Designing a minibinder against a bacterial MarR-family regulator

The target is a DNA-binding transcriptional regulator of the MarR family, from Bacteria (possibly one domain of it): MSNYDRDELIEEIGRGLMRLQSAVDDVDEAAAEYLGVNRTDLRCLGLVVTRGPMTAGELAEATRLTAGALTTALDRLERAGYARRVRDLADRRRVLVEPTDNFPAVAEEIWGETGKEMVDVLLGYSTDELVTAKNFVEQVVGLHVRHTALILEKKRKATGKPEADVRG
The starting minibinder, 82 residues long: SELEEIAEALEEYEEALEENPDEPTTDEVAAALTEIILELRREYPDDEEAIGWVFLAMMALFEGDDLENAIAYLKRAVRSLQ

Folding the sequences together gives this model.
């Protein structure tokens, strides 16, 4: 096989990854619109759902939101009926964010069928093909996690602030 | 009842994870939670509240890799059915 075919396949995969990112972004935007919230709100809710209840401080740190932006997002989620702030029974000084009892059914309505369709896609591949795909996806995810950290480090250095001192 | 047996199993799995949080225990618990998810979806397909909690358990199990969170969601599903 000539190098031409390999280079074209690499380029096609690269373009495919870009299109996948755009398609996922579109799904998230549509989900936010359906729920009556924005993308930031949905991201906060998603973290609480997948990682379990979190304090506002933990959530602000995970999303890199300012305290004010997070408070606004949580207010919108509470008004929409998808999240609530409750006192931690083990430590009543802590306030946890968690999904409301109404959200699980809505989440299944929005994402449940697409999840089943994804399984059908995967079942069309052989075991060897699935192993290759799994390894590829893991590598690409790892690359993006490292790239995110690199960008954030570049931003910190560009502001001229030492790591231990947030005031210049 | 059937739901009581599931509730007891979830408590046992939670305790097993606390006592032995490594393989093969985590693999065995994950498989058991998957079976409970499938059973609840099969037995109560039209109960929107329960199925919603089962869906969140599935998300925690596969996206978050958090067995304890998945157990918590399944306990909520069972409670909503009782």
Everything below is computed, not measured: the structures are modelled, and the outcomes are predictions of binding taken from a model's own rating of each interface.

1. The first template is the starting design. On its helix 2, R41 lies against the target's K116, two positive charges close together. On helix 3, L56 packs against the target's V49 and P104. What happens with R41->Y + L56->W, which puts a large aromatic ring at both places?
Result: A large predicted loss, and the template stays as it is. The model finds no reliable placement for this variant, so there are no new contacts to read. One inference is that tryptophan is too bulky for the space leucine fills, but the two swaps came together and neither can be blamed alone.

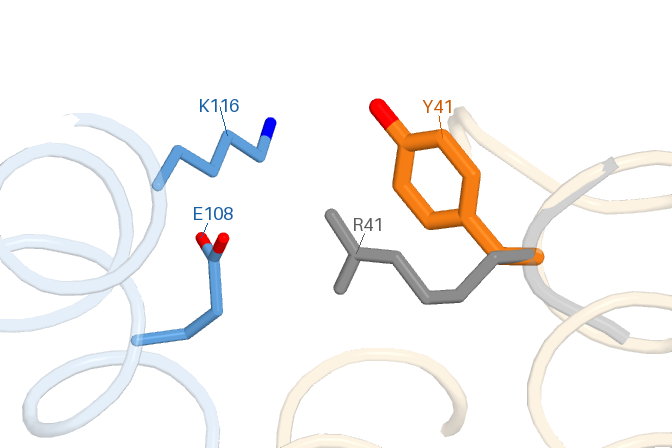
Close-up of R41->Y near target residues E108 and K116, with the old side chain gray, the new one orange and the target blue, the variant being laid onto the earlier design's pose. Here and below, any dashes link polar atoms that lie close in one sampled model; the text counts only contacts that most of the models share.

2. Two lighter contacts on helix 3 come next. The binder's E48 just reaches the target's A105, and its G52, with no side chain at all, lies close to P104, A105 and E108. Can the interface take E48->D + G52->Q, one acid shortened and one glycine given a long polar side chain?
Result: Predicted affinity falls steeply, and the template is unchanged. Again the model gives no pose to trust. The glutamine may simply need room that glycine leaves to the target, since aspartate keeps the charge of glutamate; still, the pair was tried only as a pair.

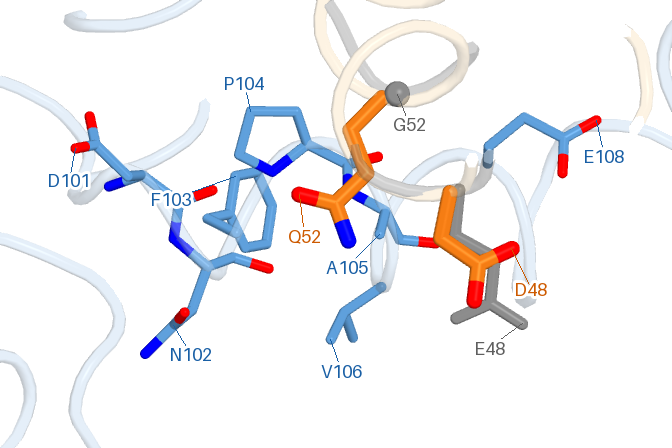
Close-up of G52->Q and E48->D, laid onto the earlier design's pose, with target residues D101, N102, F103, P104, A105, V106 and E108.

3. L38 is on the binder's helix 2 and has no steady contact with the target. Does L38->R, a greasy side chain exchanged for a charged one, matter at all?
Result: It does, by the model's account: this variant is predicted to bind better, and it becomes the template. R38 makes no steady contact with the target either, so the interface does not explain the gain. Arginine may suit a water-facing position better than leucine, though that is only an inference.

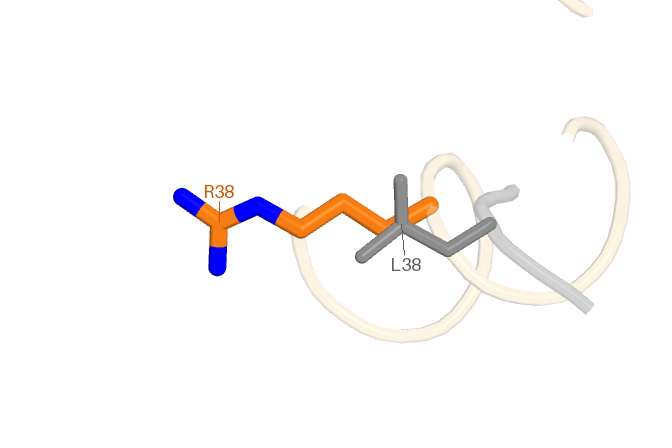
Close-up of L38->R, where no target residue is close enough to be drawn.

4. F55, on helix 3, has one of the binder's broadest contacts, packing against the target's A107, E108, W111 and G112. If F55->V keeps the side chain nonpolar but makes it much smaller, is that enough?
Result: No; the predicted loss is large, and the L38->R template stands. V55 still packs on A107 and E108 but no longer on W111 or G112. Elsewhere, the binder's M59 picks up W111 and R41 gains a hydrogen bond to the backbone of G112, while W53 loses its packing on D101. Valine is probably too small to cover what phenylalanine covered.

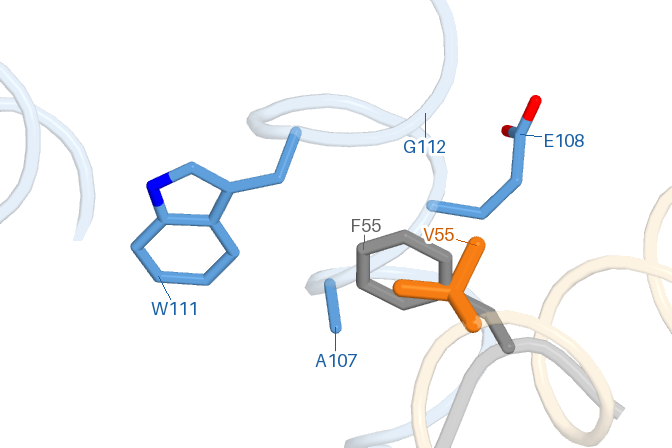
Close-up of F55->V with target residues A107, E108, W111 and G112.

5. This variant pairs E48->K + N69->V. E48 has only its light touch on the target's A105. N69, on helix 4, packs on the target's G52, and its side chain hydrogen-bonds to the backbone of V49. Is it wise to reverse a charge and give up a hydrogen bond in one step?
Result: The model says yes, with a predicted gain, and both swaps enter the template. K48 touches A105 as lightly as before. V69 keeps the packing on G52 without the hydrogen bond, and the binder's Y73 now packs on V49. A nonpolar residue may suit this patch, but the gain belongs to the pair and cannot be divided.

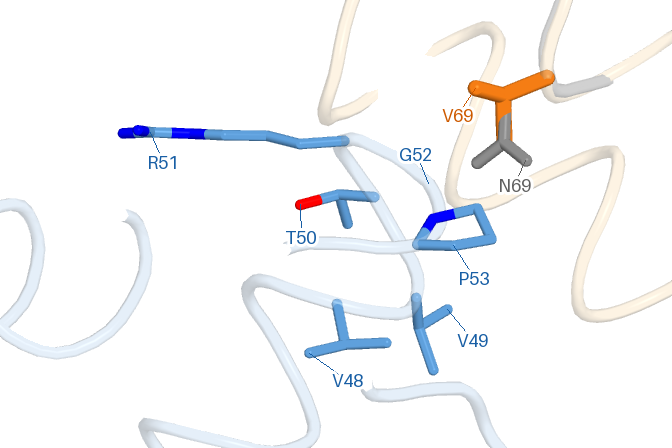
Close-up of N69->V with target residues V48, V49, T50, R51, G52 and P53.

6. With valine now at 69, packed on the target's G52, and L56 still packed on V49 and P104, what does L56->Y + V69->Q do? Each swap brings in a larger side chain with a polar group.
Result: Predicted affinity drops by a wide margin, and the template is kept. No dependable pose comes back, so the new contacts are unknown. Both positions may favor compact, nonpolar side chains, yet this variant can't show which swap did the harm.

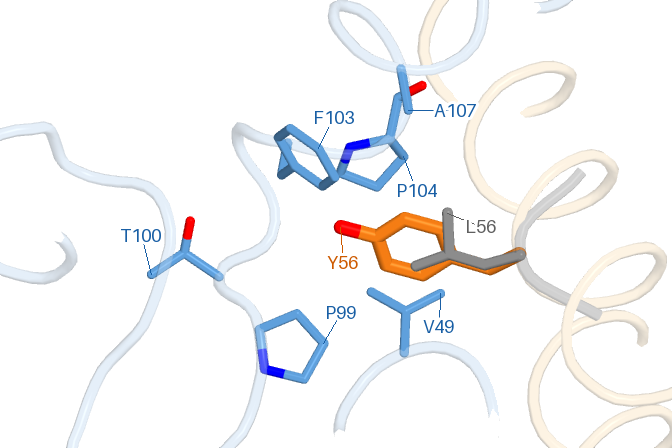
Close-up of L56->Y with target residues V49, P99, T100, F103, P104 and A107.

7. Here the swaps are K48->I + V69->R. K48 brushes the target's A105, and V69 packs on G52. Would a greasy residue at 48 and a long, charged one at 69 do as well?
Result: This variant is predicted to bind far worse, so the template does not change. On paper the contacts look no poorer: I48 packs more fully on A105, and R69 still packs on G52. The contacts therefore don't explain the loss. One possibility is the cost of burying arginine's charge, but the swap at 48 could equally be at fault.

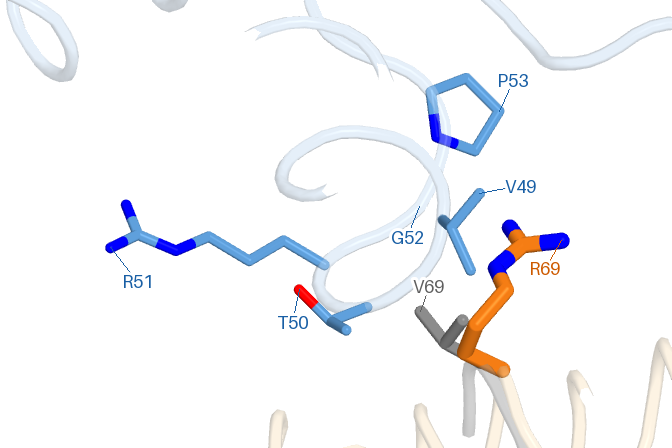
Close-up of V69->R with target residues V49, T50, R51, G52 and P53.

8. A60, on helix 3, grazes the target's V49 and T50. Does A60->T, slightly larger and able to hydrogen-bond, turn that graze into something useful?
Result: Predicted affinity holds level, and the template keeps its alanine. T60 touches V49 and T50 just as lightly as A60 did, which fits the lack of change.

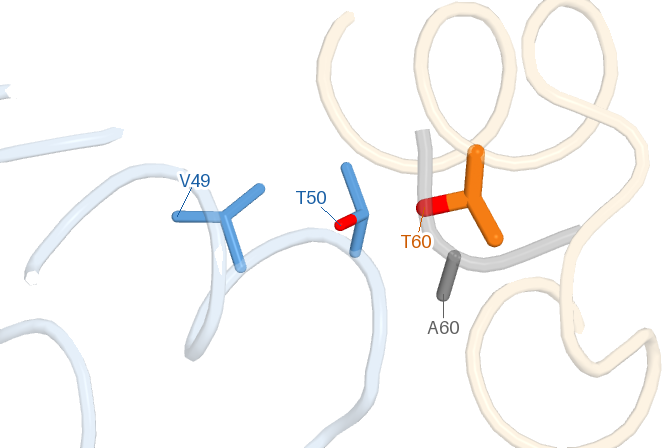
Close-up of A60->T with target residues V49 and T50.

9. Back to F55, packed in this template on the target's A107, E108 and W111. E108 is acidic, so could F55->R do better by offering it a positive charge?
Result: It is predicted to bind worse, and phenylalanine stays in the template. The salt bridge with E108 does form in the model, and R55 still packs on A107, E108 and W111. Even so, the new charge pair doesn't make up for the lost ring, perhaps because a charged side chain pays a price for leaving water.

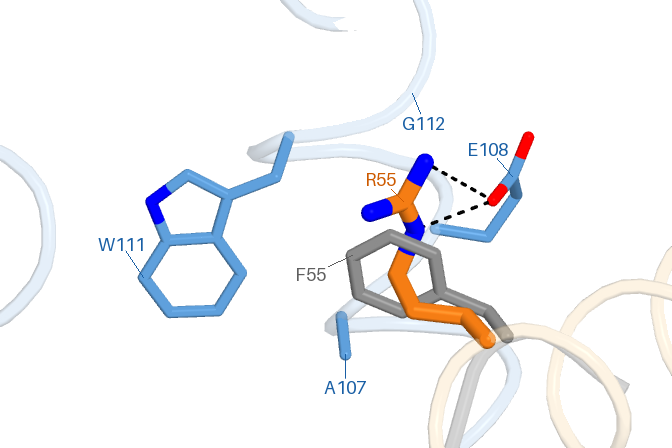
Close-up of F55->R with target residues A107, E108, W111 and G112.

10. Near the end of helix 3, the binder's E63 packs on the target's T50. What does E63->D change, with the same charge on a shorter side chain?
Result: Nothing that the model can see; the prediction is about the same, and the template is left alone. D63 packs on T50 as E63 did. With charge and contact both preserved, a level outcome is reasonable.

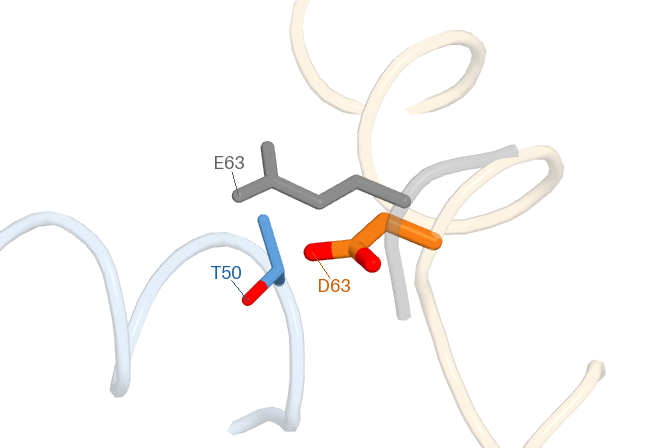
Close-up of E63->D with target residue T50.

11. R41 still sits near the target's K116, positive beside positive. Is R41->K, which keeps the charge but changes the side chain that carries it, any better or worse?
Result: Neither, as predicted affinity is essentially unchanged and the template keeps R41. K41 has no steady contact with the target, so the closeness to K116 disappears without visible benefit. That suggests this contact contributes little either way.

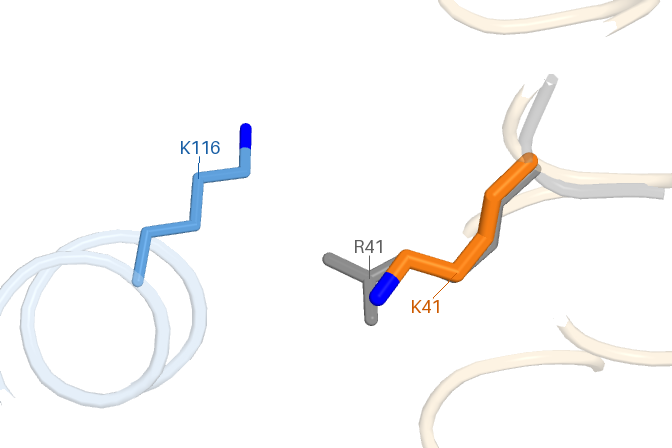
Close-up of R41->K with target residue K116.

12. D66 lies in the loop between helices 3 and 4, lightly touching the target's T50 and R51. D66->N removes a negative charge at almost constant size. With a positive arginine nearby, should that cost something?
Result: The prediction goes the other way: a gain, and N66 joins the template. The touches on T50 and R51 look the same as before, so the contacts offer no explanation. Losing a possible attraction to R51 would, if anything, argue against the swap.

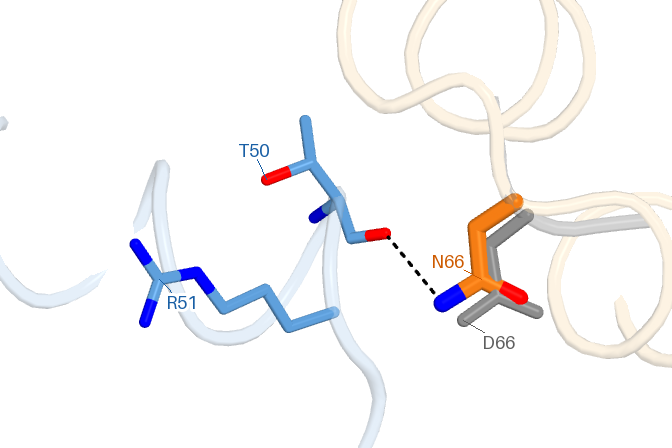
Close-up of D66->N with target residues T50 and R51.

13. F55 again packs on the target's A107, E108, W111 and G112. F55->L keeps it nonpolar and fairly large but removes the aromatic ring. Is leucine close enough?
Result: Not according to the model, which predicts a loss; the template holds. L55 packs only on A107, giving up E108, W111 and G112, although the binder's L56 gains packing on the target's F103. The likely reason is reach: leucine lacks the broad, flat surface of phenylalanine.

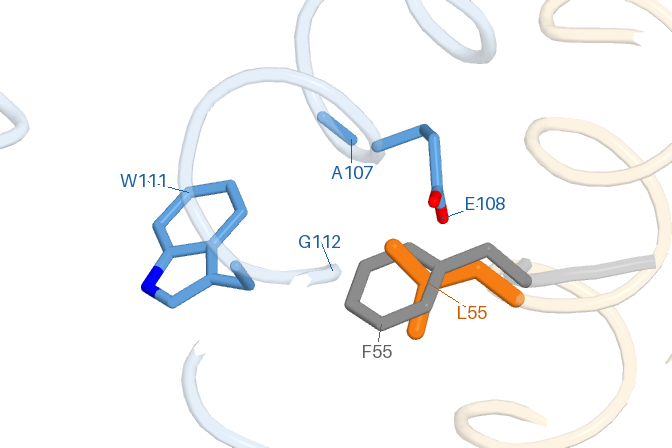
Close-up of F55->L with target residues A107, E108, W111 and G112.

14. Now F55->R + L56->M. The phenylalanine has the same four target neighbors, and L56 packs on the target's V49 and P104. Could a flexible methionine next door make arginine workable at 55?
Result: The variant is predicted to bind worse, and the template remains. R55 forms a salt bridge with E108 and packs on W111, but loses A107 and G112. M56 holds V49 and P104 and adds F103, and M59 gains T50. These extras don't rescue the variant. Arginine at 55 also lost ground by itself, so the effect of methionine stays open.

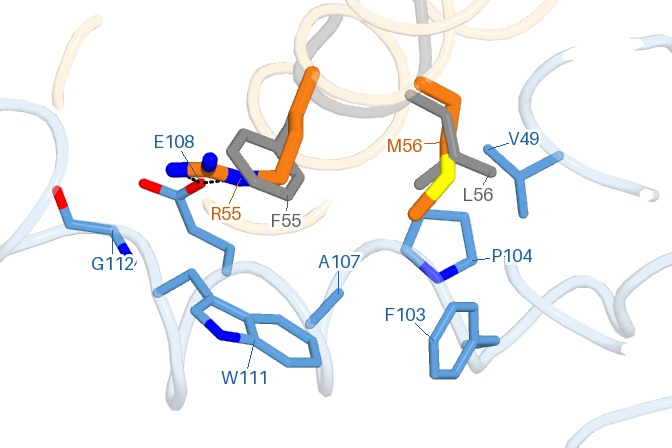
Close-up of F55->R and L56->M with target residues V49, F103, P104, A107, E108, W111 and G112.

15. M59, on helix 3, packs on the target's V49. L67, at the start of helix 4, has no steady contact with the target. What comes of M59->I + L67->P, a branched side chain at one position and a rigid proline at the other?
Result: A predicted gain, and the template takes on both swaps. I59 packs on V49 as M59 did, and P67 touches nothing on the target. The contacts are thus no guide to the cause. Stiffer residues may steady the binder itself, but that is an inference, and the credit is shared.

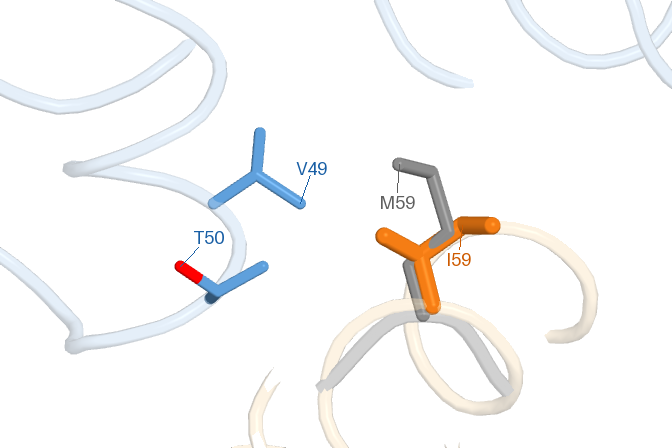
Close-up of M59->I with target residues V49 and T50.

16. This variant combines F55->N + E63->Q. F55 packs on the target's A107, E108, W111 and G112, while E63 packs on T50. Can a small polar side chain replace the ring while glutamine replaces the acid?
Result: Predicted affinity falls sharply, and the template is unchanged. N55 hydrogen-bonds to E108 but loses the packing, whereas Q63 still packs on T50. The binder's R76 also moves out of the neighborhood of the target's R84. One hydrogen bond is probably poor payment for so much nonpolar contact, though the swap at 63 can't be fully cleared.

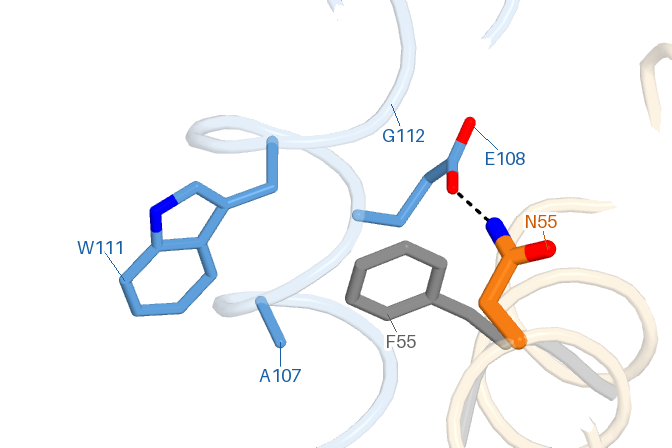
Close-up of F55->N with target residues A107, E108, W111 and G112.

17. In the current template the side chain of N66 hydrogen-bonds to the backbone of the target's T50, and G64, at the end of helix 3, only just touches T50. Does G64->A + N66->Q, each a slightly larger residue, improve the fit?
Result: It is predicted to bind worse, so the template stays. A64 now packs on T50, but Q66 loses the hydrogen bond and merely brushes that residue. I59 no longer packs on V49, nor E63 on T50. The added bulk may disturb a close fit, and either swap could be responsible.

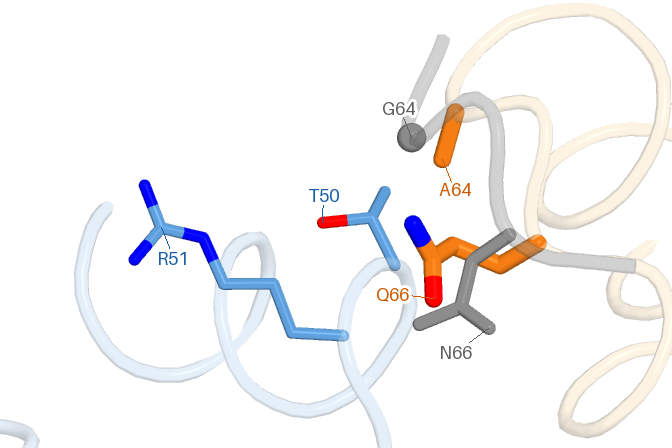
Close-up of N66->Q and G64->A with target residues T50 and R51.

The overall best is therefore the template left by variant 15. It carries L38->R, E48->K, M59->I, D66->N, L67->P and N69->V, and it is predicted to bind far better than the starting design: SELEEIAEALEEYEEALEENPDEPTTDEVAAALTEIIRELRREYPDDKEAIGWVFLAMIALFEGDNPEVAIAYLKRAVRSLQ

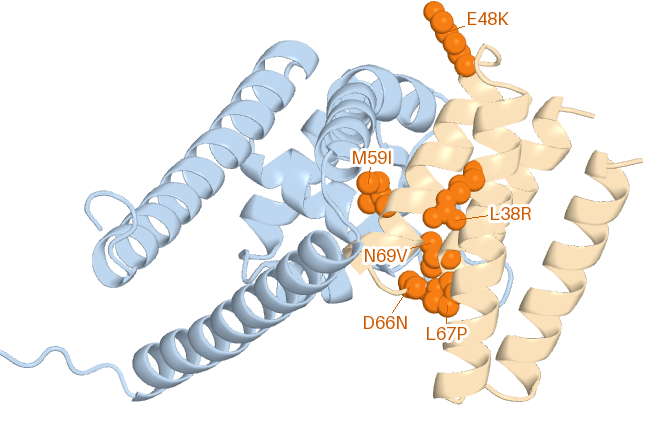
The whole final complex, target pale blue and binder pale orange, with the side chains that differ from the start shown as orange spheres.

What this target wants from a binder

The clearest lesson is at 55. The predictions favor a large, nonpolar, aromatic side chain there, packed on the target's A107, E108, W111 and G112. Valine, leucine and arginine each lose when swapped in alone, and asparagine loses in company. Pairing with E108 by charge or hydrogen bond does not compensate.

Beside it, leucine at 56 covers V49 and P104. Tryptophan and tyrosine were both in variants that lost badly, so larger aromatics look risky, though each had a partner swap. Glycine at 52 is best left alone, with the same doubt.

Around the target's V49 to G52, the predictions favor small or medium nonpolar side chains: isoleucine at 59 and valine at 69, each adopted with a partner. Glutamine and arginine at 69 appeared only in losing pairs. At 66, asparagine beats aspartate in a clean comparison, while glutamine there lost alongside a change at 64.

Some positions are forgiving. Arginine and lysine are equivalent at 41, glutamate and aspartate at 63, alanine and threonine at 60. Others matter without touching the target: arginine at 38 helped on its own, so residues away from the interface deserve attention too.

I51 on E108, W53 on D101 and P104, Y73 on V49, and R76 in its salt bridge with D101 complete the modelled interface. None of them was swapped, so their importance is untested. The predictions favor keeping the broad nonpolar contact at 55 first, and avoiding bulk or charge that displaces it.